# Designing a nanobody against an Ead/Ea22-like family protein

The target, an Ead/Ea22-like family protein or one domain of it: MMTEKELQEIRDRVEKATSGPWKERARNGDFMLIERGLIIAGTKSDLDFIINAREDIPNLLSEIDRLKKALIEIKEILS

The starting nanobody, numbered sequentially along its chain: QVQLVESGGGLVQAGDSLRLSCAASGRTDLLSASGWFRQALGKEREFVAVINLNDGDTYYTDSVKGRFTISRDNAKNTVYLQMNSLKPEDTAVYYCARGFGFYPRRAYRLSKYDYWGQGTQVTVSS

The predicted pose of the binder on its target:
Amino acid sequence: MMTEKELQEIRDRVEKATSGPWKERARNGDFMLIERGLIIAGTKSDLDFIINAREDIPNLLSEIDRLKKALIEIKEILS
Amino acid sequence: QVQLVESGGGLVQAGDSLRLSCAASGRTDLLSASGWFRQALGKEREFVAVINLNDGDTYYTDSVKGRFTISRDNAKNTVYLQMNSLKPEDTAVYYCARGFGFYPRRAYRLSKYDYWGQGTQVTVSS
């Protein structure tokens, strides 16, 4: 189970990494040039996973926050 | 259920110090970020300071750096704002707030905080 410390480490990495959204600027075989100057080597599937993670991870963090708020509200109702 | 109550506001002279307190109650264990905002008459609520309740990391707006210190006492579920070298420009209603994560570079965004106190007035006369 993920701890709050581990969640915060993910938030920190998201905050410190190059701002998104990451957009493909060029692709040469297994190399992708991302807007903002990042170059990544890998399979097409790996590169697609990485470029989309730049938005997917912040979105998942927001959903976790929404679920935490819902839990507080549900517990308030049940008490 | 989550309640935040500010205290410690008042009327002081320029150059004086004040310490604000924000006592939290209810189900706060998931709320790992705590911040202070202020709202001067006729202006929008603006960010002052934020603290990560788990490790104590802090972030401040530029106009208060070196003068204000945010701190925490997790045993009392209380966050403080020590305000030194107060200026008339610091006059405002001060609000404490809590959110689910510590986002220092986005701490100015009100949407990062889900729970708010009702505010305490700080007035600094020249």

All structures and binding changes described here are computed, and none has been measured at the bench.

## S32M

Consider S32M, in CDR1: predicted affinity for the target is neither raised nor lowered. The binder's Ser32 lies against the target's Glu4 and hydrogen bonds to it. Methionine keeps the contact without the bond, and the backbone of binder Phe100 also loses its hydrogen bond to target Arg11. Neither bond appears essential, unless the longer side chain compensates. The starting design remains the parent sequence, the best so far and the basis for the next variant.

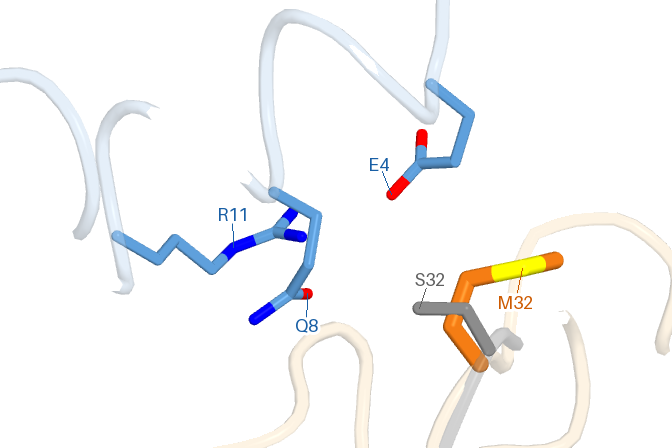
S32M near target Glu4, Gln8 and Arg11, with the old side chain in gray, the new one in orange and target residues in blue. Throughout, dashed lines are the polar contacts of just the one model drawn; the text goes by what most predictions agree on, which may be fewer bonds.

## Y103D

Under Y103D, predicted binding is worse. Tyr103, in CDR3, rests against the target's Arg11 and Glu15 and hydrogen bonds to the arginine. With aspartate, the binder has no reliable placement. An acid might seem a good partner for Arg11, but it removes a broad ring and probably puts negative charge near Glu15. Tyrosine stays.

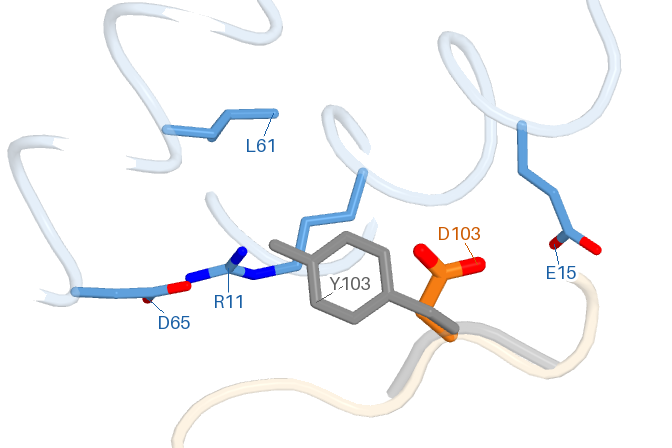
Y103D with target Arg11, Glu15, Leu61 and Asp65.

## R27W

Should R27W be made, recognition of the target is predicted to improve. Arg27, in CDR1, leans on the target's Lys75, bringing like charges together. Tryptophan keeps that contact and extends over Leu71 and Ile72, while binder Arg106 gains a backbone hydrogen bond to target Glu15. The likely benefit is that the indole both relieves repulsion and covers a hydrophobic stretch of helix. R27W enters the parent sequence.

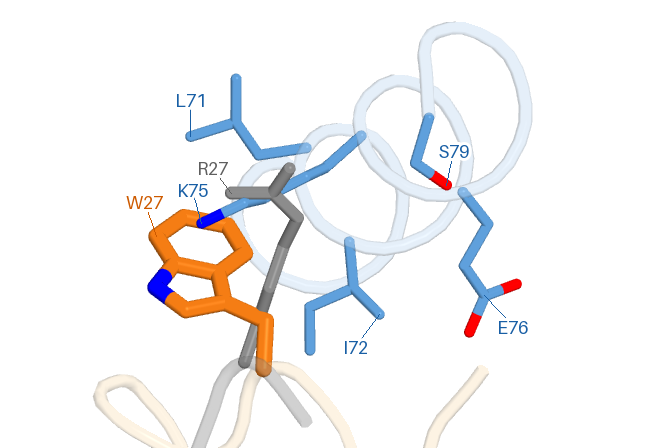
R27W with target Leu71, Ile72, Lys75, Glu76 and Ser79.

## F100Y

Introducing F100Y sharply lowers predicted binding. Phe100, in CDR3, nestles among the target's Asp65, Lys68, Lys69 and Ile72, and its backbone hydrogen bonds to Arg11. The tyrosine variant cannot be positioned with confidence. Although much of this site is charged, lysine stems and isoleucine offer a nonpolar surface, which may accommodate a plain ring better than one bearing a hydroxyl. Phenylalanine is retained.

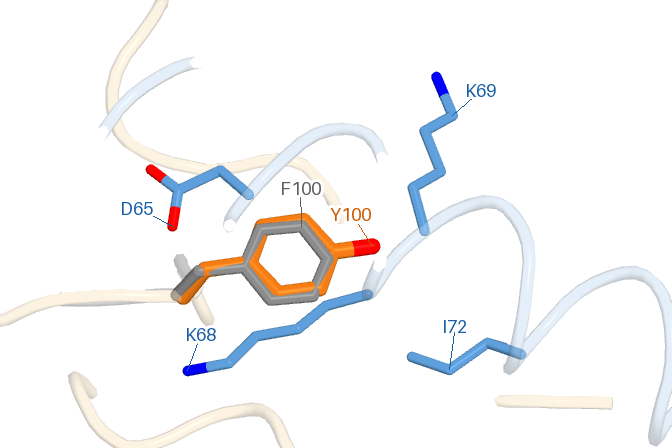
F100Y with target Asp65, Lys68, Lys69 and Ile72.

## F102Q

The F102Q change seems to hurt badly in the prediction. Phe102, in CDR3, engages the target's Gln8 through a backbone hydrogen bond, and the glutamine variant yields no dependable complex. Glutamine could make the same bond, so the contacts do not explain the loss. Perhaps an aromatic ring here helps hold the loop in shape. The substitution is discarded.

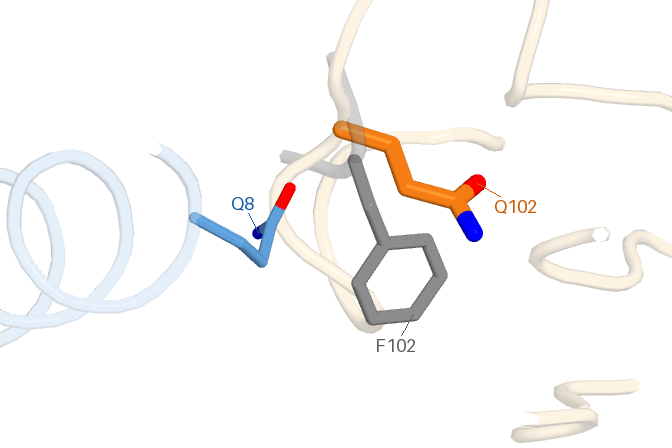
F102Q beside target Gln8.

## P104Y

With P104Y, predicted affinity is essentially unchanged. Pro104, in CDR3, only grazes the target's Glu15. Tyrosine lies against Glu15 and Lys16 and makes a backbone hydrogen bond to Glu15, but the neighbouring binder Arg105 loses its own contact with Lys16. The gains and the loss may simply cancel, and the parent sequence keeps proline.

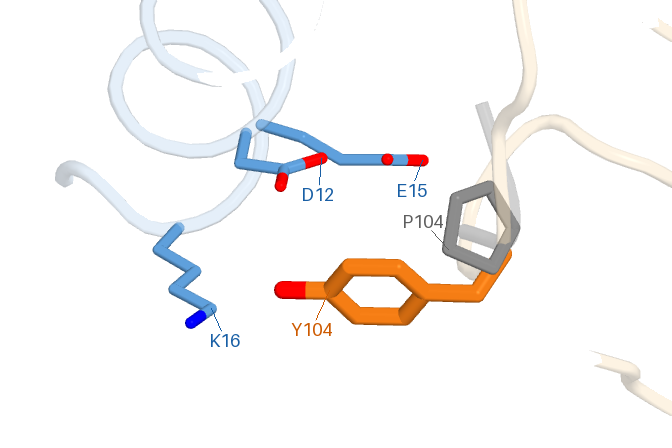
P104Y with target Asp12, Glu15 and Lys16.

## L30A

Under L30A, modelled binding is worse. Leu30, in CDR1, touches the target's Lys68 and Leu71, whereas alanine reaches only Lys68. Binder Trp27 loses Leu71 as well, which suggests that the leucine and tryptophan cover this hydrophobic patch together. Leu30 stays.

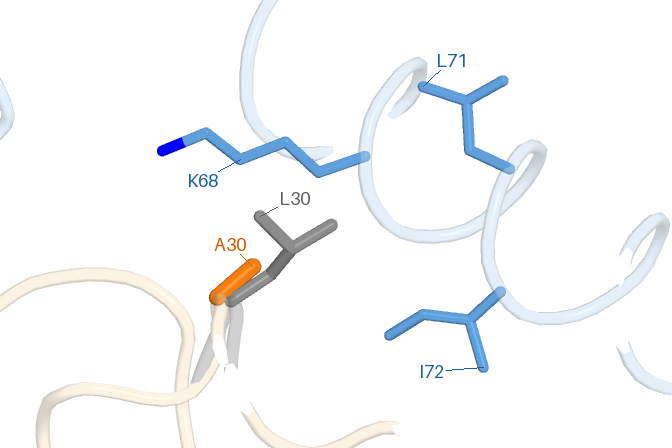
L30A with target Lys68, Leu71 and Ile72.

## F100S+Y115L

Should F100S+Y115L be made, predicted recognition deteriorates severely. Both CDR3 rings contact the target's Ile72, and Phe100 also sits against Asp65, Lys68 and Lys69. Without them, the binder's placement is uncertain. Serine would leave most of the phenylalanine's site empty, a plausible cause given how sensitive that position is, but its effect cannot be separated from the leucine's. Neither is kept.

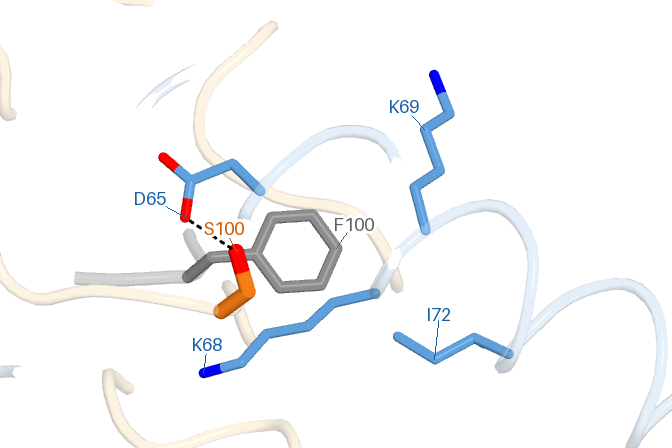
F100S with target Asp65, Lys68, Lys69 and Ile72.

## Y103W

Introducing Y103W raises predicted binding. In the current parent sequence, Tyr103 lies against the target's Arg11 and Glu15. Tryptophan keeps both and reaches on to Val14 and Leu61, and binder Arg106 gains a salt bridge with Glu15. Taken with the aspartate result, this suggests that the site rewards a broad ring able to reach the hydrophobic residues beside the charged pair. Y103W is carried forward.

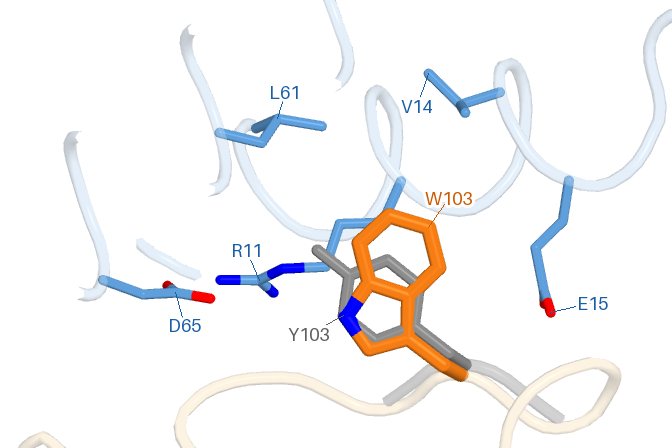
Y103W with target Arg11, Val14, Glu15, Leu61 and Asp65.

## F102Y+R106M

The F102Y+R106M change, both in CDR3, is predicted to help. Tyr102 preserves the aromatic ring and the backbone hydrogen bond to the target's Gln8. Arg106 forms a salt bridge with target Glu15 but also lies near the like charge of target Arg54. Methionine gives up the bridge and removes that repulsion, while still resting against Glu15 and bonding to it through the backbone.

The salt bridge thus appears dispensable. Relief of repulsion could account for the gain, but neither substitution is tested alone, so the credit goes to the pair. Both join the parent sequence.

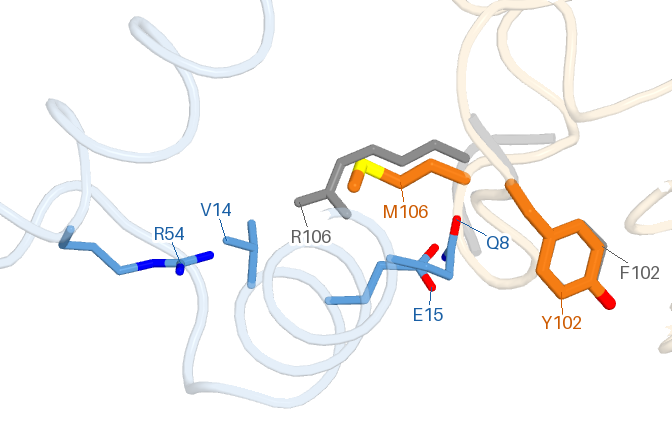
F102Y+R106M with target Gln8, Val14, Glu15 and Arg54.

## G101K+D114G

Consider G101K+D114G: expected affinity is greatly lowered. In CDR3, Gly101 just brushes the target's Gln8 and Arg11, and Asp114 forms a salt bridge with target Lys69. The variant has no trustworthy binding geometry. Lysine may crowd the helix and repel Arg11, while glycine at 114 removes the bridging carboxylate. Either or both could be responsible, and the parent sequence stands.

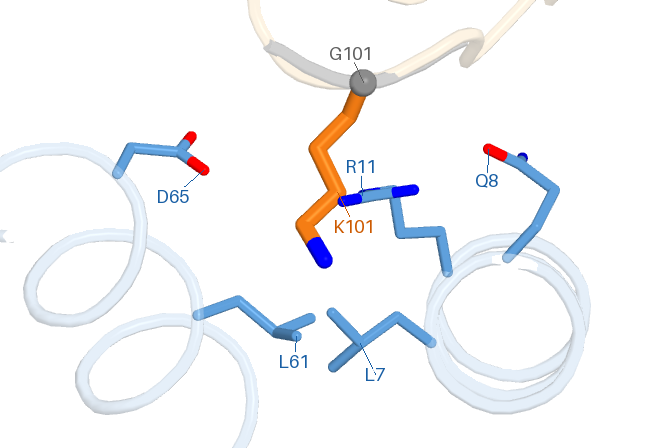
G101K, with the variant laid onto the earlier design's pose, near target Leu7, Gln8, Arg11, Leu61 and Asp65.

## Y115H

Under Y115H, computed binding is worse. Tyr115, at the end of CDR3, rests on the target's Ile72, but histidine makes no consistent contact with the target. Binder Leu30 picks up a contact with Leu71, evidently too little to compensate. The smaller, more polar ring is probably a poorer cover for isoleucine, and tyrosine stays.

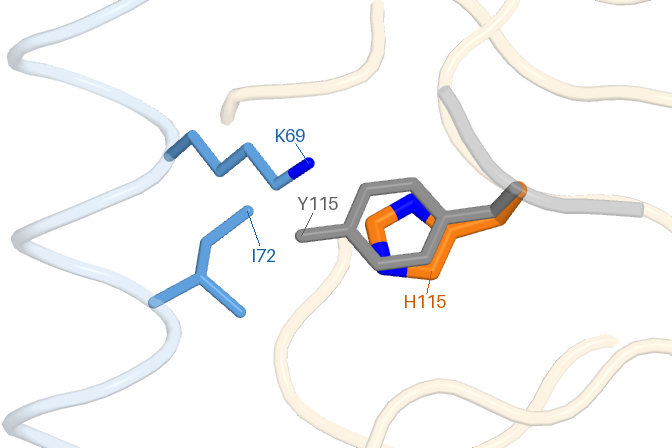
Y115H with target Lys69 and Ile72.

## R105N+S111D

Should R105N+S111D be made, predicted recognition continues much as before. Asn105, in CDR3, keeps the arginine's backbone hydrogen bond and contact with the target's Glu15, losing only the contact with Lys16. Position 111, in the same loop, makes no lasting contact as serine or aspartate. The backbone at 105 seems to matter more than its side chain. The pair is not adopted.

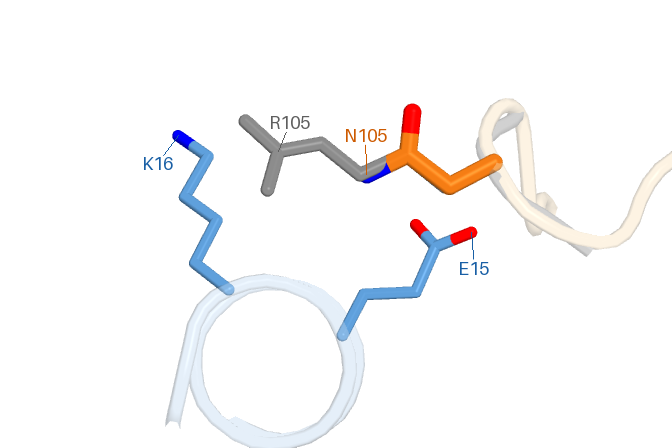
R105N with target Glu15 and Lys16.

## D114E

Introducing D114E leaves predicted binding about where it was. Glutamate preserves the salt bridge from CDR3 to the target's Lys69 and adds some packing against that residue. The flexible lysine can presumably meet an acid of either length. The parent sequence keeps aspartate.

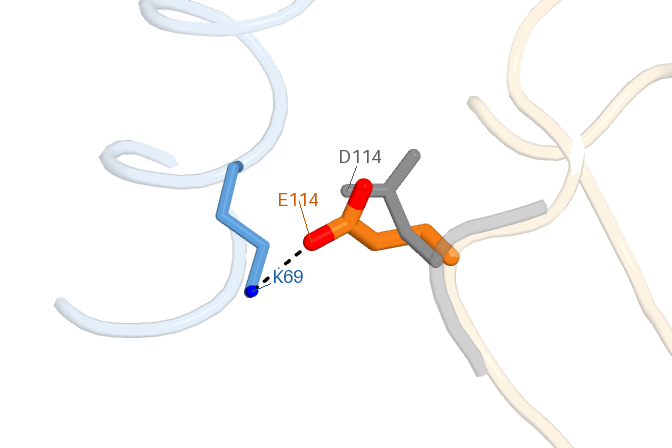
D114E beside target Lys69.

## S111D

On its own, the S111D change seems to do nothing to modelled binding. Neither side chain holds a contact with the target, so the added charge has no evident partner. This also makes it unlikely that S111D masked a substantial effect of R105N earlier. Ser111 stays.

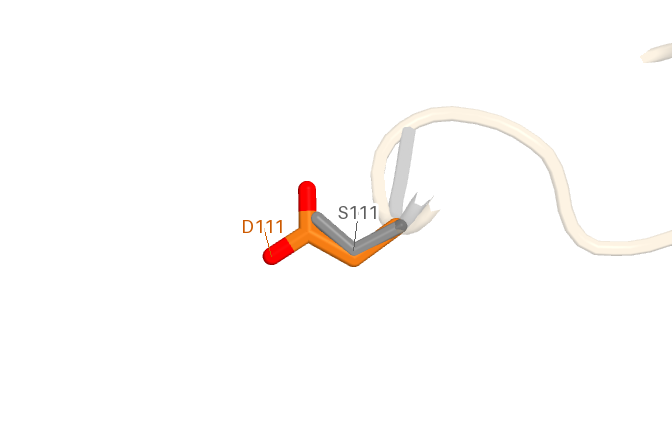
S111D, with no target residue close enough to be drawn.

## F100Y in the current parent sequence

Consider F100Y again, now with Tyr102, Trp103 and Met106 present: predicted affinity is much lower. This time the tyrosine is placed, and it touches the target's Asp65, Lys68, Lys69 and Ile72 just as phenylalanine does.

The differences lie elsewhere in the binder. Trp27 loses target Leu71, Tyr115 loses Ile72, and Asp114 loses its salt bridge to Lys69, while Leu30 gains a contact with Ile72. Accommodating the hydroxyl may shift the binder enough to loosen the surrounding interface. Phe100 is again retained.

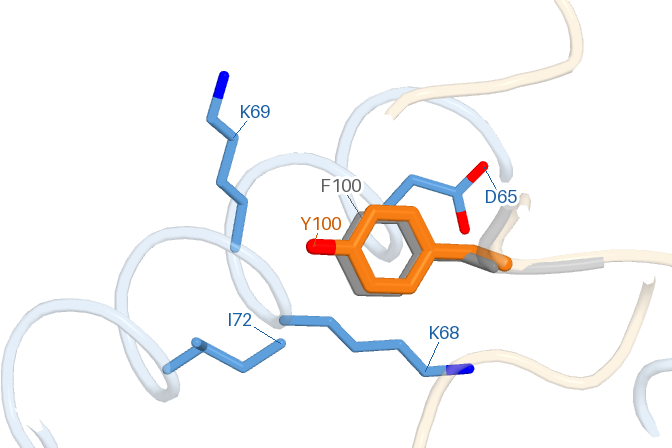
F100Y among target Asp65, Lys68, Lys69 and Ile72.

## W27R

Under W27R, which restores the original CDR1 residue, predicted binding is worse. Arginine touches only the target's Lys75, giving up the tryptophan's contacts with Leu71 and Ile72. Binder Gln1 also loses its packing against Glu76, and Tyr115 against Ile72. The reversal supports the view that hydrophobic coverage matters here, and Trp27 stays.

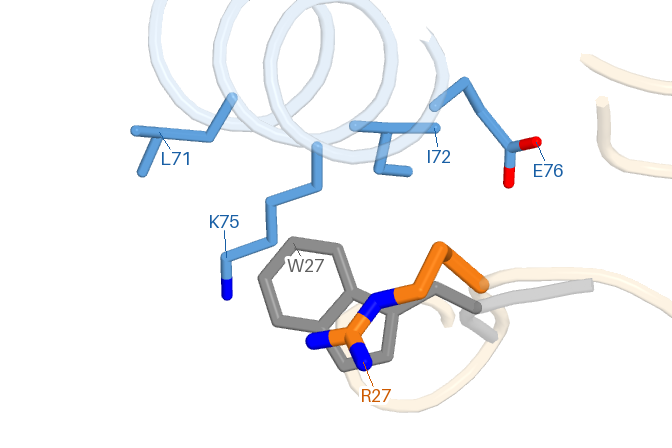
W27R with target Leu71, Ile72, Lys75 and Glu76.

## The resulting design

The best design carries R27W+F102Y+Y103W+R106M: QVQLVESGGGLVQAGDSLRLSCAASGWTDLLSASGWFRQALGKEREFVAVINLNDGDTYYTDSVKGRFTISRDNAKNTVYLQMNSLKPEDTAVYYCARGFGYWPRMAYRLSKYDYWGQGTQVTVSS

It is predicted to bind far better than the starting nanobody, although confidence in the modelled interface is only moderate.

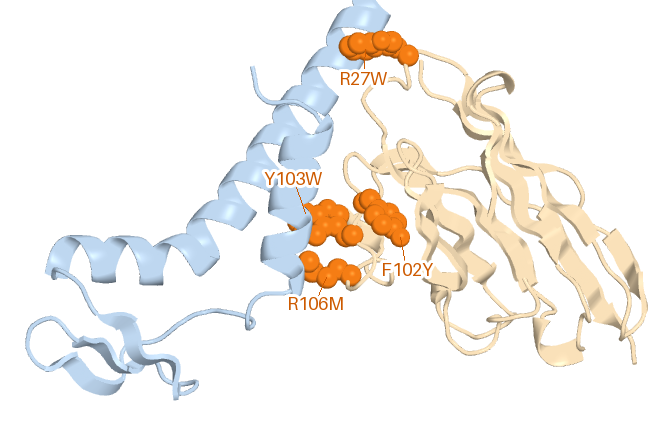
The whole final complex, with the target in pale blue, the binder in pale orange and side chains that differ from the start as orange spheres.

## What this target wants from a binder

The predictions favor covering the nonpolar patches on these highly charged helices with large hydrophobic side chains. Around the target's Leu71 and Ile72, that means the binder's Trp27, Leu30 and Tyr115, with Leu31 also in contact but untested. Next to them, position 100 is best served by phenylalanine, set among target Asp65, Lys68, Lys69 and Ile72. Even tyrosine is strongly disfavored there.

Toward the target's Arg11, Val14, Glu15 and Leu61, the predictions favor tryptophan at binder position 103. Position 102 appears to need an aromatic residue, and Tyr102 with Met106 is favored as a pair. The polar contacts to Gln8 and Glu15 come largely from the CDR3 backbone, and the substitutions tried at 104, 105 and 111 make little difference, as does S32M in CDR1. Either acid at 114 can pair with target Lys69.

The predictions argue against arginine at binder position 27, aspartate at 103, glutamine at 102, and smaller side chains at 30 or 115. Gly101 and an acid at 114 are safest preserved, since replacing them together is computed to be very costly.